Designing a helical minibinder for an archaeal PRC-barrel protein

The site poses a problem of mixed chemistry: aliphatic and aromatic side chains, which favor burial, lie beside glutamates, lysines and loop backbone, which need water or a polar partner. A binder has to cover the first kind without stranding the second. The target is a PRC-barrel domain-containing protein from Candidatus Bathyarchaeota, possibly a single domain of it, and the binder is a 92-residue helical miniprotein.

Target sequence: MRFSELIGRELYCENMKIGKITNIIVDEEKWKITHFEIELKKEAAFEILGVKSTVKNVLAISAVGPSSKAMAKDGINLQVALGQLRIYLRPP

Starting binder: SAEEAFYRILVEVYRQLAEVMGVELSDEELEREARRLLDKLLESDLPELFRIFEAAGEFKERYLESYSSASPEERAATRRGARRLVRELRAV

Every complex described here is a computed model, and every binding outcome is a prediction drawn from those models, with nothing measured.

At the outset, the binder's helices 1 and 3 cover a nonpolar patch that includes the target's F3, L6, I24, V26 and I33. They also surround the target's W31, next to its charged E28, E29, K30 and K32. Each mutant is made from the best design so far, the parent, and compared with it.

1. E54R reverses a charge on binder helix 3, where the glutamate only grazes the target's S67. With E54R, the binder is predicted to hold the target about as firmly as before. The arginine just brushes the target's P66, so neither charge appears to have a real partner. The parent stays.

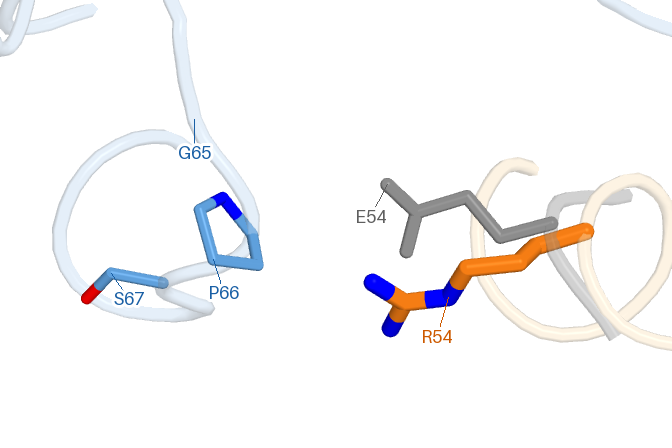
E54R beside the target's G65, P66 and S67, with the old side chain in gray, the new one in orange and target residues in blue. Throughout, dashed lines are the polar contacts of just the one model drawn; the text follows the consensus of the predictions, so the two can differ.

2. K60L replaces a helix 3 lysine that hydrogen-bonds to the backbone of the target's E29 and lies against E29, K30 and W31. If K60L is engineered into this binder, the target is expected to find it a far looser partner. The mutant cannot be placed reliably, so there are no new contacts to read. Leucine has no side-chain donor, and losing that hydrogen bond is a plausible cause. The lysine is kept.

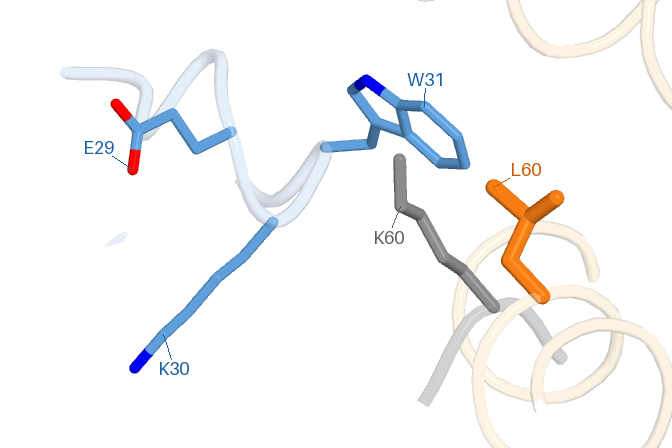
K60L with the target's E29, K30 and W31.

3. E43K reverses a charge on binder helix 2, at a residue in marginal contact with the target's M1. The mutation is expected to leave the complex essentially unchanged. Lysine is just as distant a neighbor of M1, which suggests that charge matters little at this edge. It is not carried forward.

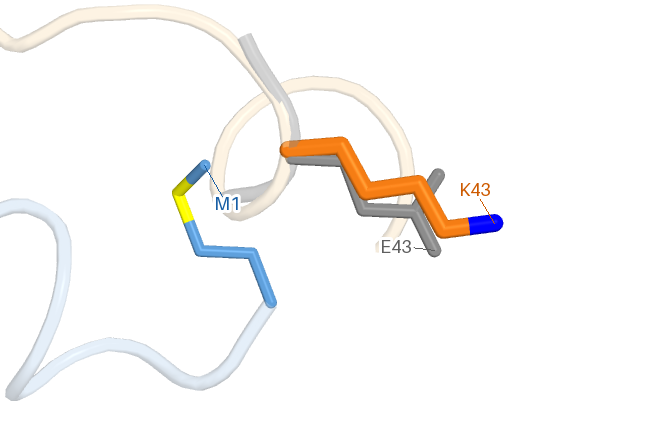
E43K near the target's M1, with the old binder laid onto the new pose.

4. D45S alters the binder loop leading into helix 3, where the aspartate has no persistent contact with the target. One would expect this mutant to bind about as tightly as the parent. Serine finds no lasting partner either, and the parent stands.

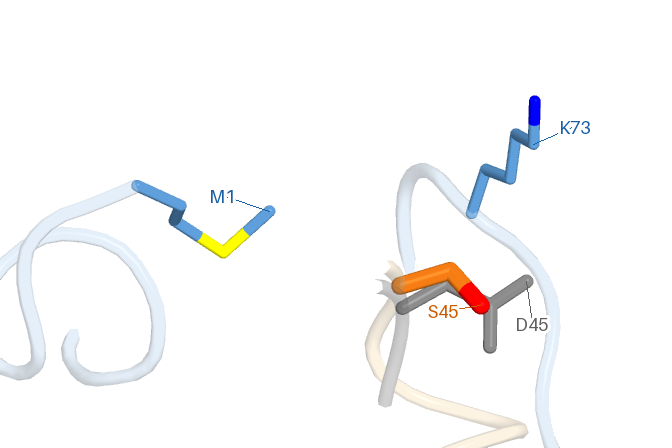
D45S with the target's M1 and K73.

5. L49A shortens a helix 3 leucine that only skims the target's L6. The model says L49A strengthens the interface. The alanine sits against the target's F3, while the binder's A2 and E3 lose contact with that ring. The binder's L42 now meets the target's S4 and hydrogen-bonds to it, including from backbone to backbone. Removing bulk probably lets the target's N-terminal segment settle closer to the end of binder helix 2. This mutant becomes the parent.

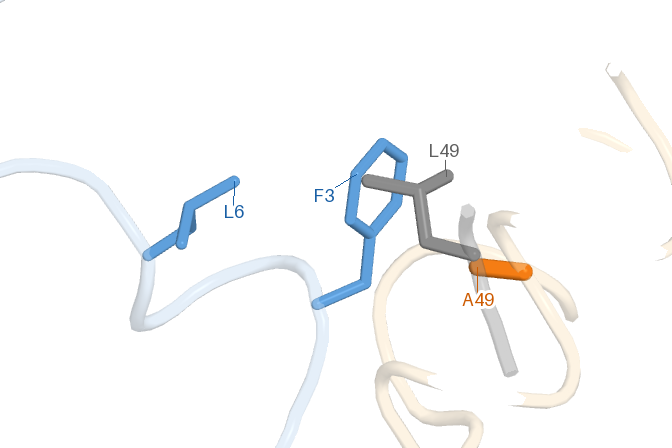
L49A with the target's F3 and L6.

6. K60H returns to the binder lysine that hydrogen-bonds to the target's E29 backbone and touches E29, K30 and W31. In this parent it also forms a salt bridge with E29. With K60H, the modelled binder holds the target about as firmly. Histidine retains the backbone hydrogen bond and the contacts with K30 and W31, though the salt bridge goes and the binder's A5 leaves the target's V26. Taken with K60L, this suggests that the position needs a hydrogen-bond donor more than a full charge. The parent keeps its lysine.

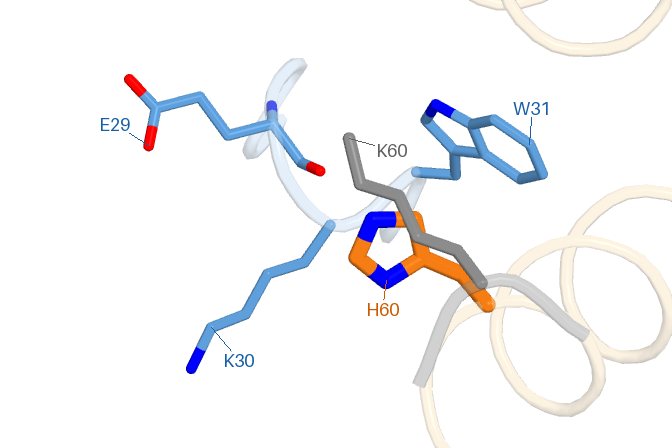
K60H with the target's E29, K30 and W31.

7. A56I enlarges a helix 3 alanine at the fringe of the target's W31. With this mutation built in, the target is predicted to find the binder much the same partner. Isoleucine does make fuller contact with the indole, but perhaps adds little to a ring that is already well covered. Alanine stays.

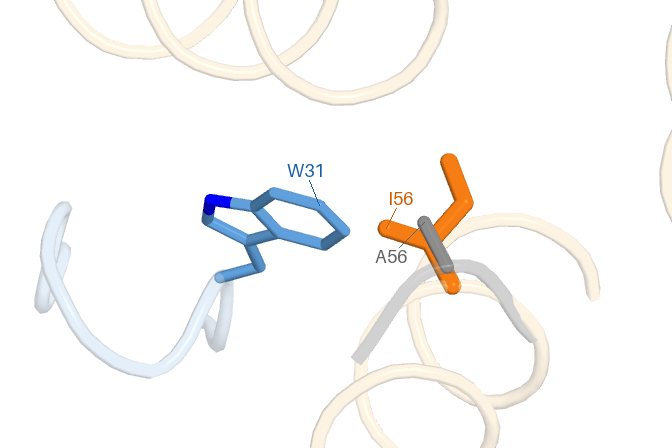
A56I with the target's W31.

8. A5K puts a long, positive side chain on binder helix 1, where the alanine rests against the target's V26 and E28. A5K is expected to leave the strength of the complex about where it was. The lysine touches the same residues without forming a salt bridge to E28, and the binder's F50 picks up the target's S67. Proximity to an acid seems to be insufficient here, and the mutation is set aside.

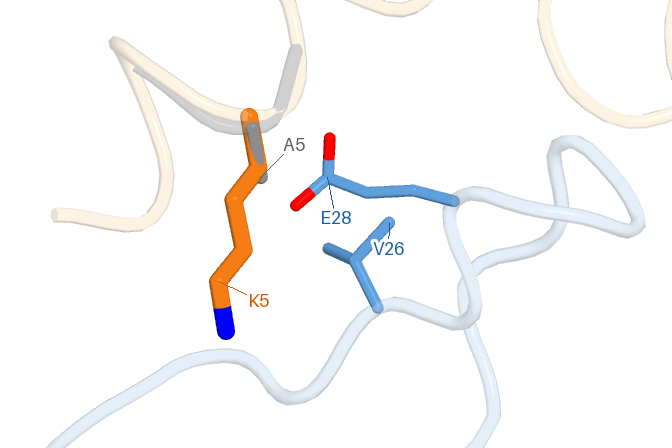
A5K with the target's V26 and E28.

9. I9V removes one carbon from a helix 1 isoleucine that contacts the target's V26, E28 and W31. One would expect the I9V mutant to bind more tightly than the parent. Valine keeps E28 and W31 but gives up V26, and the binder's L46 loses its side-on contact with the target's M1. These losses do not explain the gain, although a smaller branched residue may seat the helix more comfortably. I9V joins L49A in the parent.

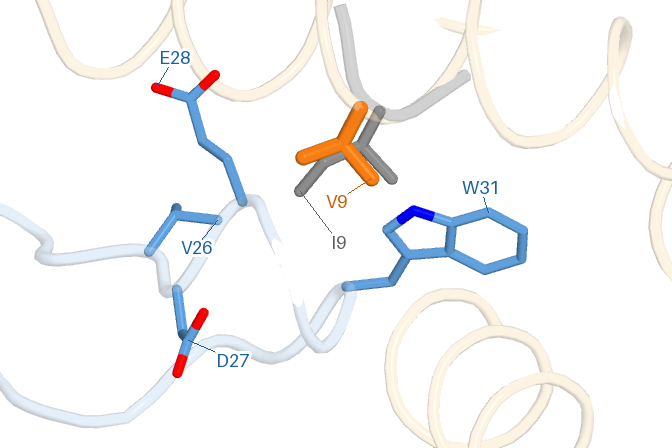
I9V with the target's V26, D27, E28 and W31.

10. L46A trims a leucine at the start of binder helix 3. Its backbone hydrogen-bonds to that of the target's M1, and its side chain meets the target's F3, L6 and M71. The model says L46A makes the interface stronger. Alanine preserves the hydrogen bond and the F3 contact but no longer reaches L6 or M71. Elsewhere, the binder's A5 and K60 let go of the target's V26 and K30, respectively. Again the contacts offer no direct explanation, but leucine may be an awkward fit so near the backbone pairing. L46A is carried forward.

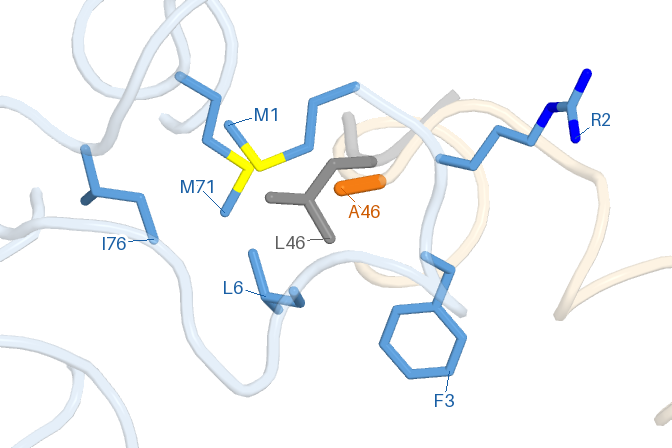
L46A with the target's M1, R2, F3, L6, M71 and I76.

11. F53R exchanges a helix 3 phenylalanine, which lies against the target's F3 and I33, for arginine. With F53R, the binder is predicted to hold the target far less firmly. No dependable bound arrangement emerges. The likely cost is twofold: the aromatic ring is lost, and a strongly hydrated guanidinium group is brought up to nonpolar side chains that cannot compensate it. Phenylalanine remains.

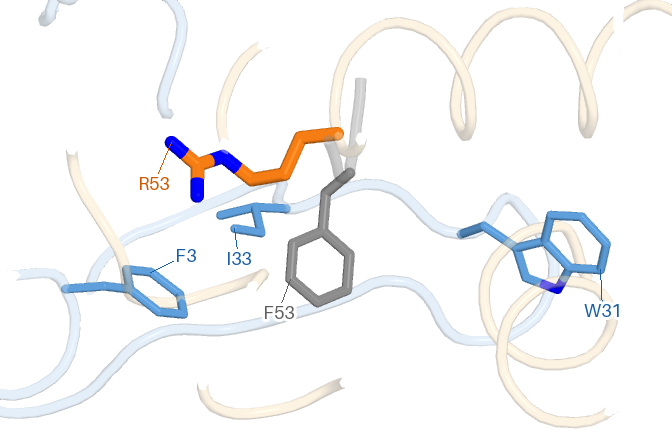
F53R with the target's F3, W31 and I33, the mutant laid onto the earlier design's pose.

12. E58D shortens a helix 3 acid that scarcely reaches the target's K32. If E58D is introduced, the target is expected to find the binder an essentially unchanged partner. Aspartate forms a salt bridge with K32, and the binder's F50 gains contact with the target's F3. An ion pair at the rim competes with water, which may be why it brings no clear benefit. The parent is retained.

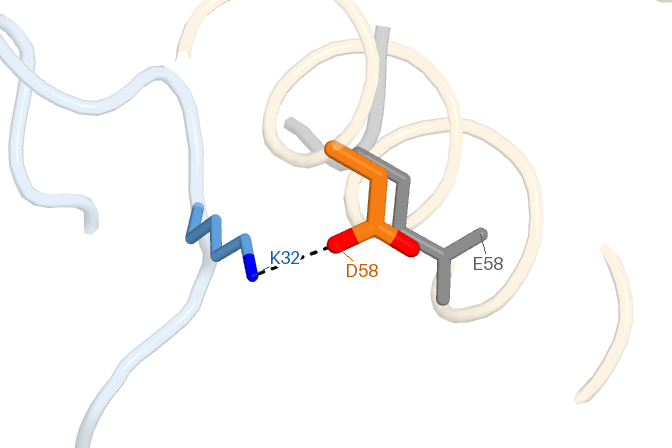
E58D with the target's K32.

13. S66R lengthens a helix 3 serine that makes no consistent contact with the target. S66R is expected to leave the complex about as stable as it was. Even arginine finds nothing to hold, so the position appears to lie outside the interface. Serine stays.

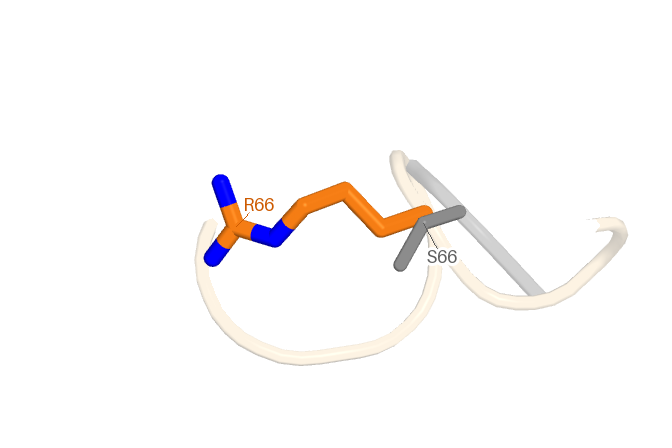
S66R, with no target residue close enough to be drawn.

14. E61M replaces the helix 3 glutamate that forms a salt bridge with the target's K32. One would expect this mutant to bind roughly as tightly as the parent. Methionine makes no stable contact with the target, so the bridge is lost at no evident cost. As with E58D, pairing with K32 seems to count for little. The mutation is not adopted.

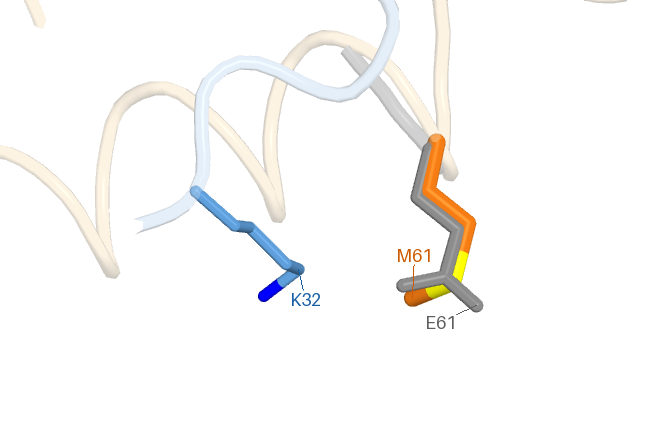
E61M with the target's K32.

15. F53Y adds a hydroxyl to the binder ring that contacts the target's F3 and I33. The model says F53Y leaves the interface about as strong. Tyrosine keeps I33 but loses F3, while the binder's A5 and R8 gain contact with the target's V26 and E28, respectively. Set beside F53R, this suggests that an uncharged aromatic ring suits the position and that a polar tip is tolerated. The parent keeps phenylalanine.

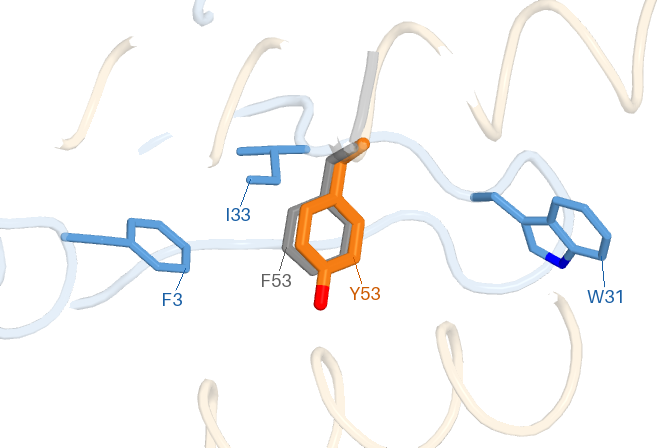
F53Y with the target's F3, W31 and I33.

16. V9A further shortens the helix 1 residue that sits against the target's E28 and W31. With V9A, the binder is predicted to hold the target less firmly. Alanine hardly reaches either residue, and new contacts elsewhere (binder R8 with target E28, binder F50 with target F3 and S67) do not make up for it. The series suggests an optimum in size, with isoleucine somewhat too large and alanine too small. Valine is kept.

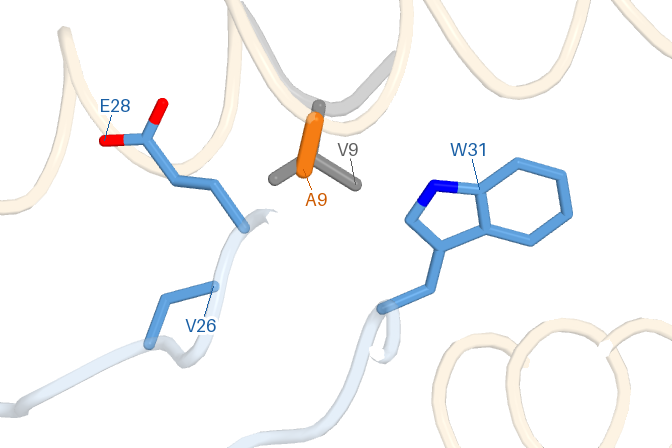
V9A with the target's V26, E28 and W31.

17. A46V adds a branch to the binder alanine that touches the target's F3 and hydrogen-bonds through its backbone to the target's M1. If A46V is built into the parent, the target is expected to find it a tighter partner. Valine keeps the hydrogen bond and trades F3 for M1, L6 and M71. The binder's F50 shifts from the target's M71 to F3, K60 regains the target's K30, and F6 loses the target's I33. Since alanine is favored over leucine and valine over alanine, a compact branch probably fills this space without leucine's crowding. A46V is adopted.

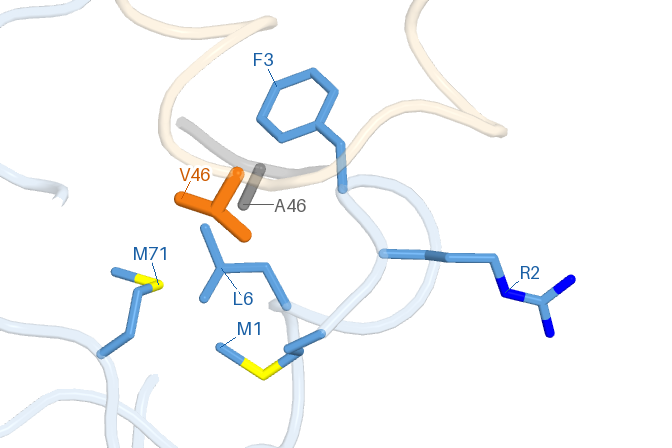
A46V with the target's M1, R2, F3, L6 and M71.

The best design overall is the starting binder with I9V/L46V/L49A. It is predicted to bind far better than the start, and its interface is modelled with confidence.

Final binder: SAEEAFYRVLVEVYRQLAEVMGVELSDEELEREARRLLDKLLESDVPEAFRIFEAAGEFKERYLESYSSASPEERAATRRGARRLVRELRAV

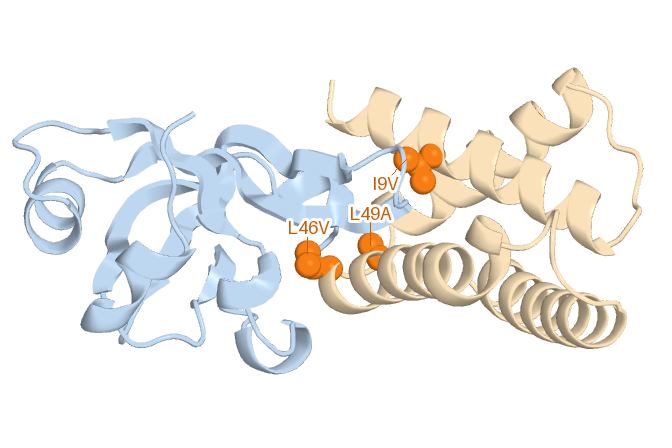
The whole final complex, with the target in pale blue, the binder in pale orange and the side chains that differ from the start as orange spheres.

For this target, the predictions favor a closely fitted nonpolar center with hydrogen bonds to backbone on either side. The binder's F6, F50 and F53 cover the patch around the target's F3, I24, V26 and I33. Of these only position 53 is tested, and it accepts phenylalanine or tyrosine. Modest side chains are favored nearby: valine at binder position 9 against the target's E28 and W31, valine at 46 against M1, L6 and M71, and alanine at 49 against F3.

On one flank, the backbones of the binder's L42, S44 and V46 pair with the target's S4, F3 and M1. On the other, binder position 60 appears to need a donor such as lysine or histidine for the target's E29 backbone, while the binder's E12, V13, Q16, A56 and L64 help enclose W31.

The predictions argue against leucine at 60 and arginine at 53 above all, and also against extra bulk at 9, 46 and 49 or trimming 9 to alanine. Changing peripheral charges, including those that pair with the target's K32, is expected to make little difference.